Our target is the DUF6881 domain-containing protein from Hirschia.

Target sequence: MSAKYLRVMWHDTLPDEPMELYYEIQPTKCVTRMIEIFDDGIPYADSLEIALRRYPPPANKSCLCDGIFPSSDAYDILFQTSDFSYNEISKSQFDKLFMRANIKN

Starting binder: RKRAGILRLYTKDGEIVNHPVSLSMSDEVLKKIIKQFGVEKVEVIESNYSDEEAKKILEKALRVLEEYRRSQ

The two are predicted to dock like this:
Amino acid sequence: MSAKYLRVMWHDTLPDEPMELYYEIQPTKCVTRMIEIFDDGIPYADSLEIALRRYPPPANKSCLCDGIFPSSDAYDILFQTSDFSYNEISKSQFDKLFMRANIKN
Amino acid sequence: RKRAGILRLYTKDGEIVNHPVSLSMSDEVLKKIIKQFGVEKVEVIESNYSDEEAKKILEKALRVLEEYRRSQ
């Protein structure tokens, strides 16, 4: 079993809303890496390892680790809402973007 | 730039969906999300917002959820 990579596009965003979000989702539905892109086009990334340092247990203040993100059912919803678009991408596409992203502290 | 807020949505079918949210998100968008996923309960889990900001998002989401329930 392998991770899934999800792209979420947020249409008609405000400045405090990312235009694109990317998630690395494990078979357990745990999110282990993510990327957000705001209107400046600069990708900002986070990982479970970094998030756990930021919020060590027992704090549960991050969507990484124990965060459950849209499953394949989110793809089925994609075509029913005009405010968000959801689609799966490849690991290669995710990795390229993640490697170019600024890491969140 | 800080991470988007995240609503944790508990569906009537027992599933959990984490969905992006912002302080500025409209009632109309929240209602679409609630209707589309069949949401029963909501939480705000993203920590990049202050406690006060997260409370405002949650209060708005709860109000929209209640209005949706009454319309059913």
């Amino acid at each position: 079993m392998s991770a899934k990579y999800l792209r979420v596009m947020w249409h008609d965003t405000l400045p405090d809303e990312p235009m694109e979000l990317y998630y690395e989702i494990q078979p357990t539905k745990c999110v282990t890496r993510m990327i957000e892109i705001f209107d400046d086009g600069i990708p900002y990334a986070d990982s479970l390892e970094i998030a756990l340092r930021r919020y060590p247990p027992p704090a549960n203040k991050s969507c990484l680790c124990d965060g459950i993100f849209p499953s394949s059912d989110a793809y089925d919803i994609l075509f029913q809402t005009s405010d968000f678009s959801y689609n799966e991408i490849s690991k290669s596409q995710f990795d390229k973007l993640f490697m170019r992203a600024n890491i969140k502290n | 730039r800080k991470r988007a807020g995240i609503l944790r949505l508990y569906t009537k079918d027992g599933e959990i969906v984490n969905h992006p949210v912002s302080l500025s998100m409209s009632d109309e968008v929240l209602k679409k999300i609630i209707k589309q996923f069949g949401v029963e309960k909501v939480e705000v889990i993203e920590s990049n917002y202050s406690d006060e900001e997260a409370k405002k998002i949650l209060e708005k989401a709860l109000r929209v959820l209640e209005e949706y329930r009454r319309s059913q």

The structures and binding effects here are all computed, and would need experiments to confirm them.

## Mutant 1

We begin with R1L+S22Y+L23K+S24Y. Binder R1 rests on target F38 and Y44, and binder S22 hydrogen-bonds to target E17, while positions 23 and 24 only graze the target. Flag on this mutant: a possible large affinity loss. No reliable bound arrangement emerges, so we can't trace the cause. The starting binder remains our working design.

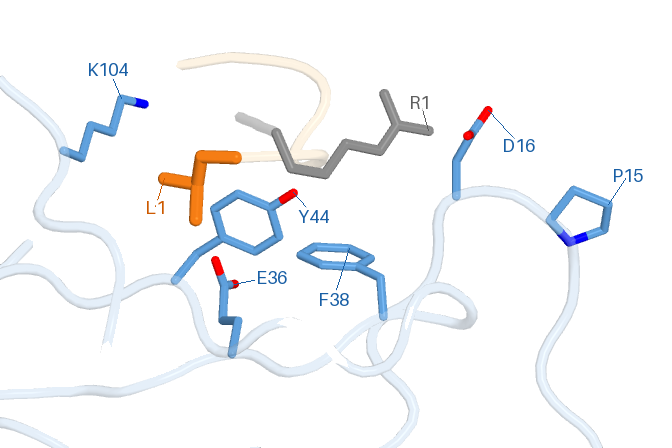
R1L near target F38 and Y44, with the old side chain gray, the new one orange and target residues blue. The close-ups each come from a single predicted structure, whose polar contacts are dashed; the text goes by what most predictions agree on, which may be fewer bonds.

## Mutant 2

Next is A4G+K32M+Q36R+S47K. Binder A4 touches target P18 and E36, K32 pairs with target D83, Q36 lies against target I77 and T81, and S47 bonds backbone to backbone with target K61. According to the prediction, this mutant binds worse than the working design.

The binder shifts. M32 finds target I77, L78 and T81, and R36 meets target A74, but G4 and K47 largely lose touch. Lysine may be unwelcome near the target's positive R54 and K104.

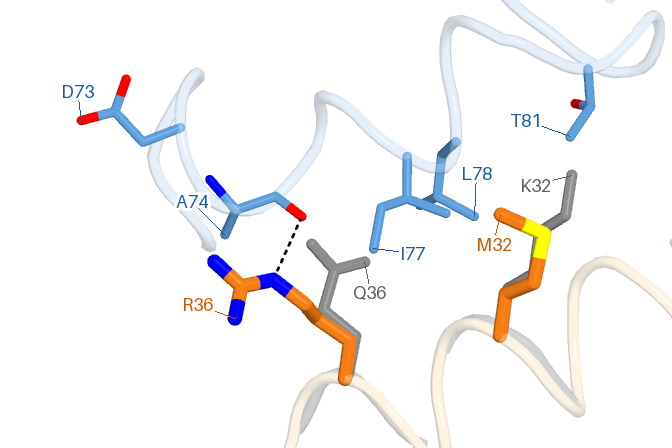
Q36R and K32M by target A74, I77, L78 and T81, with the old binder overlaid on the new pose.

## Mutant 3

Now consider I6Y+S47E. Binder I6 sits against target C63 and F69, and S47 has its backbone bond to target K61. So here's the deal: this mutant is predicted to bind better.

Y6 keeps those neighbors and adds packing and a hydrogen bond with target Y23. E47 forms salt bridges with target R54 and K104 and engages target Y55 and S62. Complementary charge plausibly outweighs the repulsion from nearby target D46, though either mutation could drive the gain. Both enter the working design.

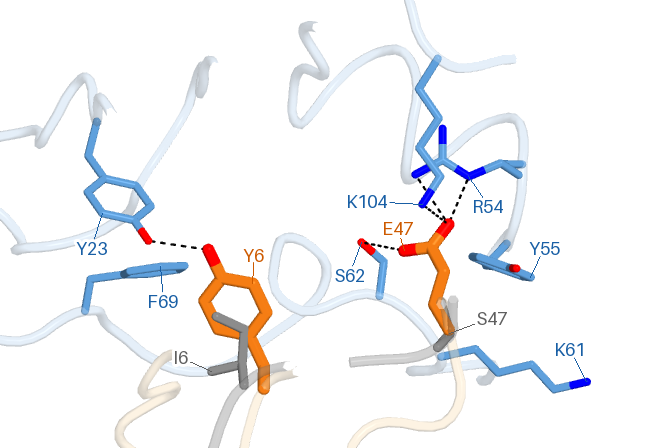
S47E and I6Y among target Y23, R54, Y55, S62 and K104.

## Mutant 4

In N18D+I33H, we change binder N18, which touches target F69, pairs backbones with target I68 and hydrogen-bonds to the backbone of target C63. Binder I33 only brushes target L78. Flag on this pair: a possible affinity loss.

D18 keeps the backbone pairing but loses F69 and the C63 bond, probably because aspartate lacks asparagine's side-chain donor. H33 reaches target L78, where a polar ring may be a poor match.

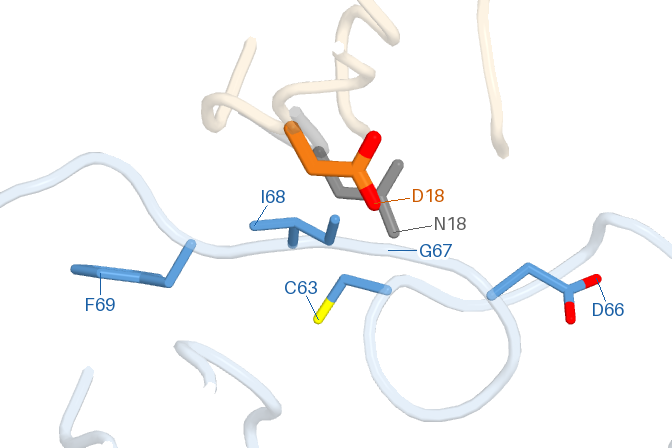
N18D beside target C63, I68 and F69.

## Mutant 5

With N18Q+L23V, we revisit the binder asparagine that bonds to target C63 and I68. Binder L23 skims target L14 and E17. The prediction has this mutant binding about as well as the working design, which stays unchanged.

Q18 loses target F69 and the I68 backbone pairing, but its amide still bonds to C63, supporting the idea that a donor is useful here. V23 remains peripheral.

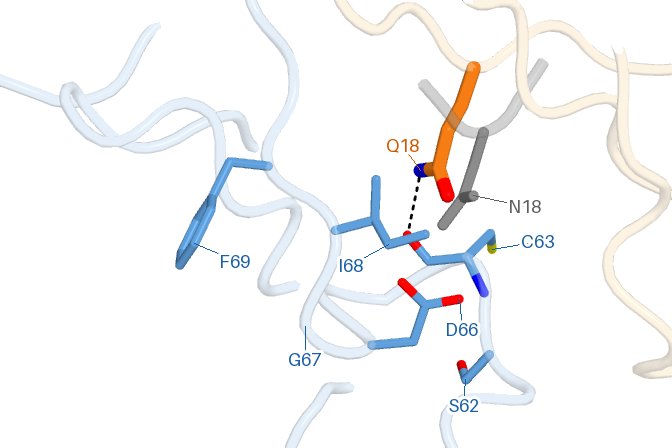
N18Q beside target C63, I68 and F69.

## Mutant 6

Take A4E+I33F. Binder A4 nestles against target W10, with its backbone bonded to target E36, and binder I33 lies just at the edge of target L78. Here's the deal: predicted binding is far worse.

F33 meets L78, but E4 makes no lasting contact, the binder moves, and binder R1 loses its salt bridges to target D39 and D40. A larger, negative side chain near target E36 is a plausible cause, though the bulk of F33 could contribute.

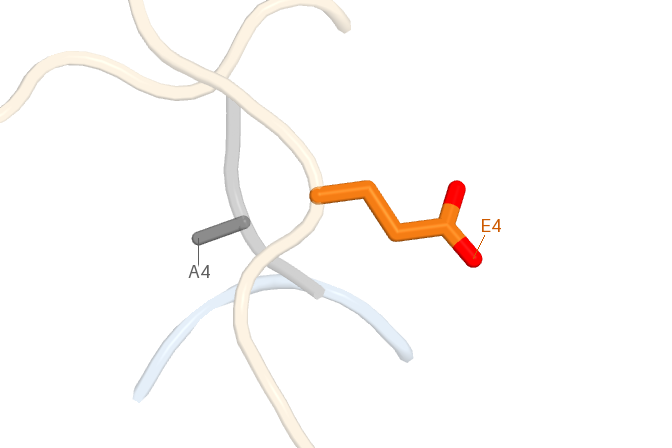
A4E, with the old binder overlaid on the new pose and no target residue close enough to show.

## Mutant 7

Next comes H19F+L23R. Binder H19 lies against target L78 and F84, while binder L23 scarcely reaches target L14 and E17. Flag on this one: a possible affinity gain.

F19 retains both partners and adds target P70; a nonpolar ring should suit that greasy patch better than histidine. R23 packs against target L14 and forms salt bridges with target D16 and E17. We can't yet separate their effects, and we carry both forward.

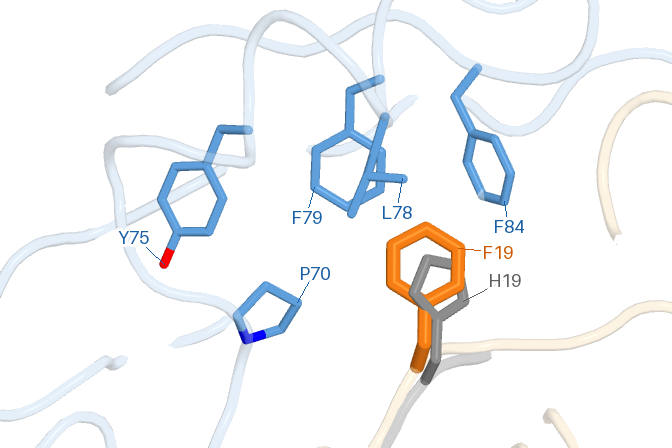
H19F among target P70, L78, F79 and F84.

## Mutant 8

Now we try R8Y+N18R. Binder R8 hydrogen-bonds to target N60 and pairs with target D66, and binder N18 holds target C63 and I68. According to the prediction, this mutant binds far worse than the working design.

R18 keeps its bonds and spreads along target C63 to G67, whereas Y8 barely reaches the target. Losing the arginine at 8 is the likelier problem, although R18 may crowd the loop. Notice that extra contacts don't guarantee a better design.

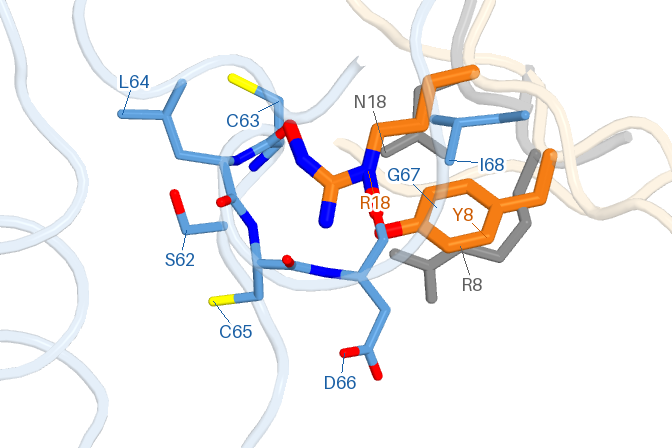
N18R and R8Y along the target stretch from S62 to I68.

## Mutant 9

Here is Y6E+F19G+S22D+I33H. Binder Y6 engages target Y23 and C63, F19 covers target P70, L78 and F84, S22 touches target W10 and E17, and I33 meets target L78. The deal this time: binding is expected to be far worse.

The complex has no dependable placement. Removing both aromatic side chains while adding acids near an acidic surface could explain that, but we can't single out a mutation.

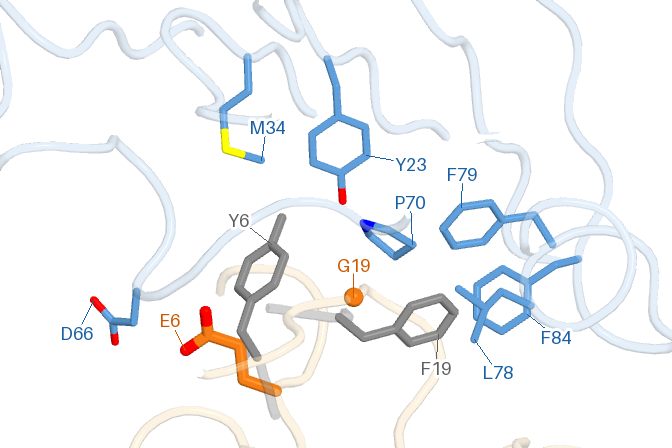
F19G and Y6E with target Y23, M34, P70, L78 and F84.

## Mutant 10

We turn to R1H+F37L. Binder R1 touches target F38 and makes salt bridges with target D39 and D40; binder F37 rests on target P70 and A74. Flag on these two: a possible affinity gain.

H1 gives up the salt bridges and settles on target Y44, L37 lies against target L78, and binder Y6 picks up target M34. Leucine may fit the target helix more comfortably, but the contacts offer no clear explanation. This becomes the working design.

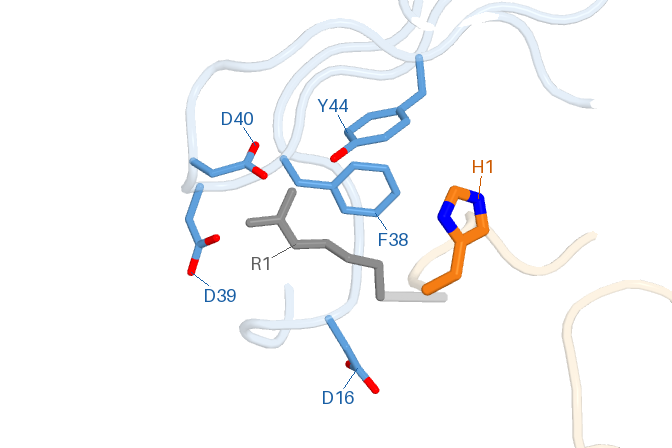
R1H near target F38, D39, D40 and Y44.

## Mutant 11

In S22G+E46S, binder S22 starts out touching target W10 and hydrogen-bonding to target E17, while binder E46 has no regular partner on the target. The prediction puts binding about level with the working design.

G22 hardly touches either residue, and S46 stays out of contact, so the serine's hydrogen bond seems dispensable. We keep the working design as it is.

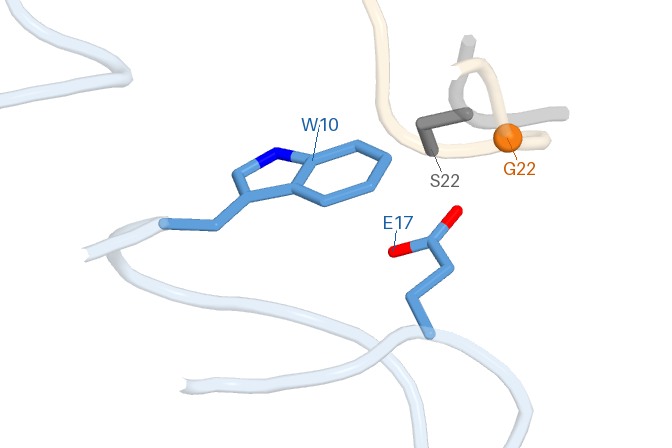
S22G beside target W10 and E17.

## Mutant 12

Consider K2H+F19N+R23D+Q36R. Binder K2 touches target D16, and R23 pairs with target D16 and E17. Binder F19 fills the patch of target P70, L78, F79 and F84, and Q36 lies along target A74, I77 and L78. Here's the deal: this mutant is predicted to bind far worse.

H2 bonds to the D16 backbone and R36 to the backbone of target D73, but D23 disengages, N19 retains only L78, and R36 loses L78. Weaker nonpolar packing and an acid facing acids may both hurt.

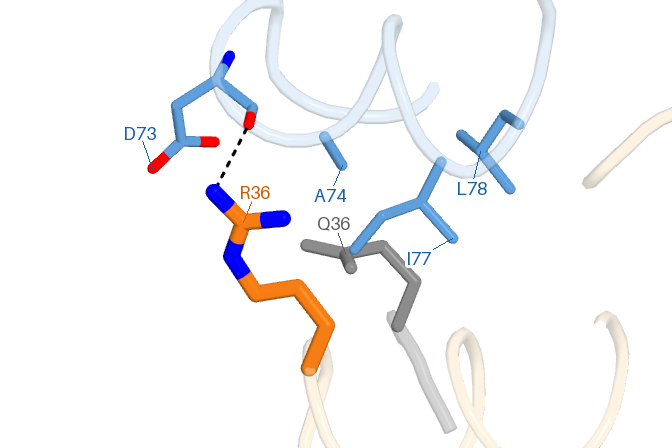
Q36R beside target D73, A74, I77 and L78.

## Mutant 13

Next is L9F+R23L. Binder L9 has no lasting target contact, while R23 makes those salt bridges with target D16 and E17. Flag on this mutant: possibly no change in affinity.

F9 stays off the interface, and L23 only grazes target L14 and E17. Since the salt bridges go at no apparent cost, F19 probably supplied most of mutant 7's gain. The working design keeps L9 and R23.

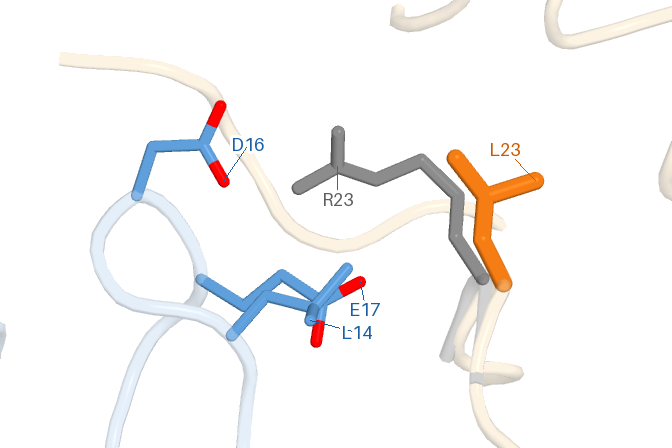
R23L near target L14, D16 and E17.

## Mutant 14

Now R8T+E15K+I16V+V17T. Binder R8 bonds to the backbone of target N60 and S62, E15 pairs with target K29, I16 pairs backbones with target I68, and V17 touches target P70. According to the prediction, this mutant binds far worse than the working design.

T17 still meets P70, but T8 and K15 lose contact, V16 barely reaches I68, and binder N18 loses its backbone pairing too. Threonine is probably too short to replace arginine, and K15 would repel target K29. The whole strand edge seems to loosen.

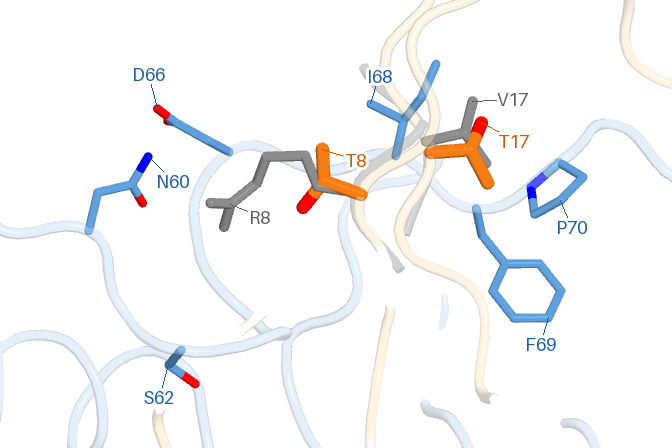
V17T and R8T with target N60, S62, I68 and P70.

## Mutant 15

Take S22G+V29T+Q36V+E46S. Binder S22 touches target W10 and E17, V29 skims target D83, Q36 lies on target A74, I77 and L78, and E46 has no target partner. So here's the deal: predicted binding improves.

G22 and S46 again make little or no contact. T29 hydrogen-bonds to target T81 and D83 and packs against target F84, while V36 meets the same nonpolar residues with a better-matched side chain. Because S22G+E46S alone was neutral, the gain probably comes from V29T, Q36V or both. All four join the working design.

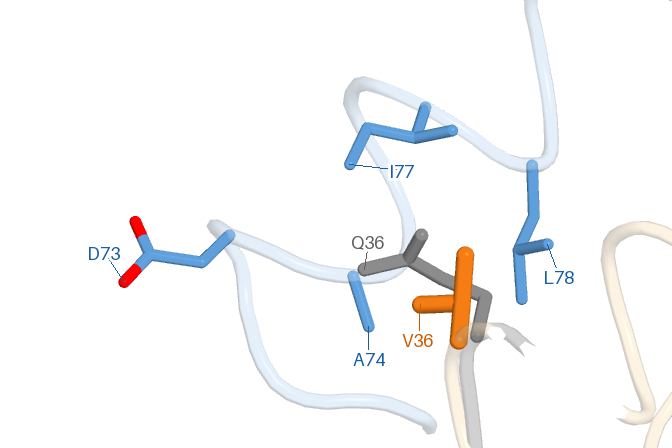
Q36V against target A74, I77 and L78.

## Mutant 16

In H1R+T29N, binder H1 starts against target K104, and binder T29 engages target T81, D83 and F84. Flag on this pair: a possible affinity loss.

R1 only brushes target N105, without recovering its earlier salt bridges. N29 still bonds to D83 but loses T81 and F84. Threonine's combination of hydroxyl and methyl may suit this spot better, though the arginine could share the blame.

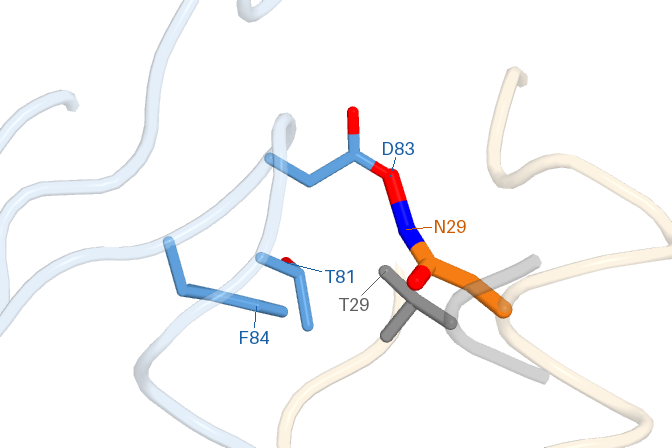
T29N beside target T81, D83 and F84.

## What this target wants

The best design is mutant 15, which carries R1H+I6Y+H19F+S22G+L23R+V29T+Q36V+F37L+E46S+S47E. It has a confidently modelled interface and is predicted to bind far better than the starting binder.

Final sequence: HKRAGYLRLYTKDGEIVNFPVGRSMSDETLKKIIKVLGVEKVEVISENYSDEEAKKILEKALRVLEEYRRSQ

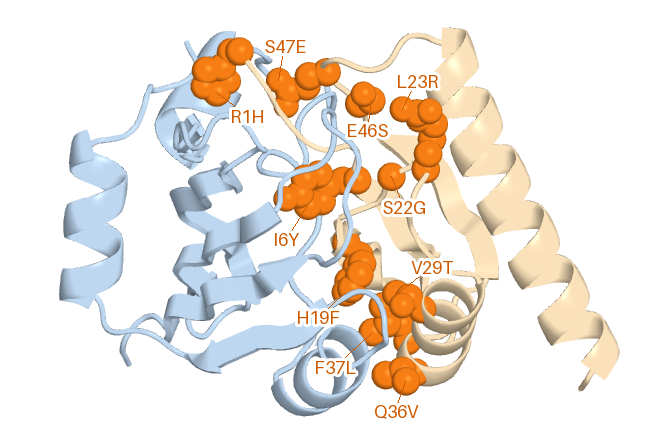
The final complex, with the target pale blue, the binder pale orange and side chains that differ from the start as orange spheres.

Remember that mutations always came in groups, so each preference is an inference. The predictions favor nonpolar cover for the target surface around A74, I77, L78, F79 and F84: phenylalanine at binder position 19 and aliphatic side chains at 33, 36 and 37. At its rim, they favor threonine at binder 29, bonding to target T81 and D83.

They also favor an intact binder strand from 15 to 18 paired with target I68, with an acid at 15 for target K29 and an amide at 18 for the target C63 backbone. Nearby, the preferred binder residues are tyrosine at 6 against target Y23, arginine at 8 reaching target N60, and glutamate at 47 facing target R54 and K104. Alanine suits binder 4, and histidine appears preferable to arginine at 1.

Binder positions 22 and 23 tolerate some change, but the predictions argue against acids there, near target D16 and E17. They likewise discourage an acid at binder 4, lysine at 15 or 47, arginine at 36, and giving up the arginine at 8 or the aromatic rings at 6 and 19.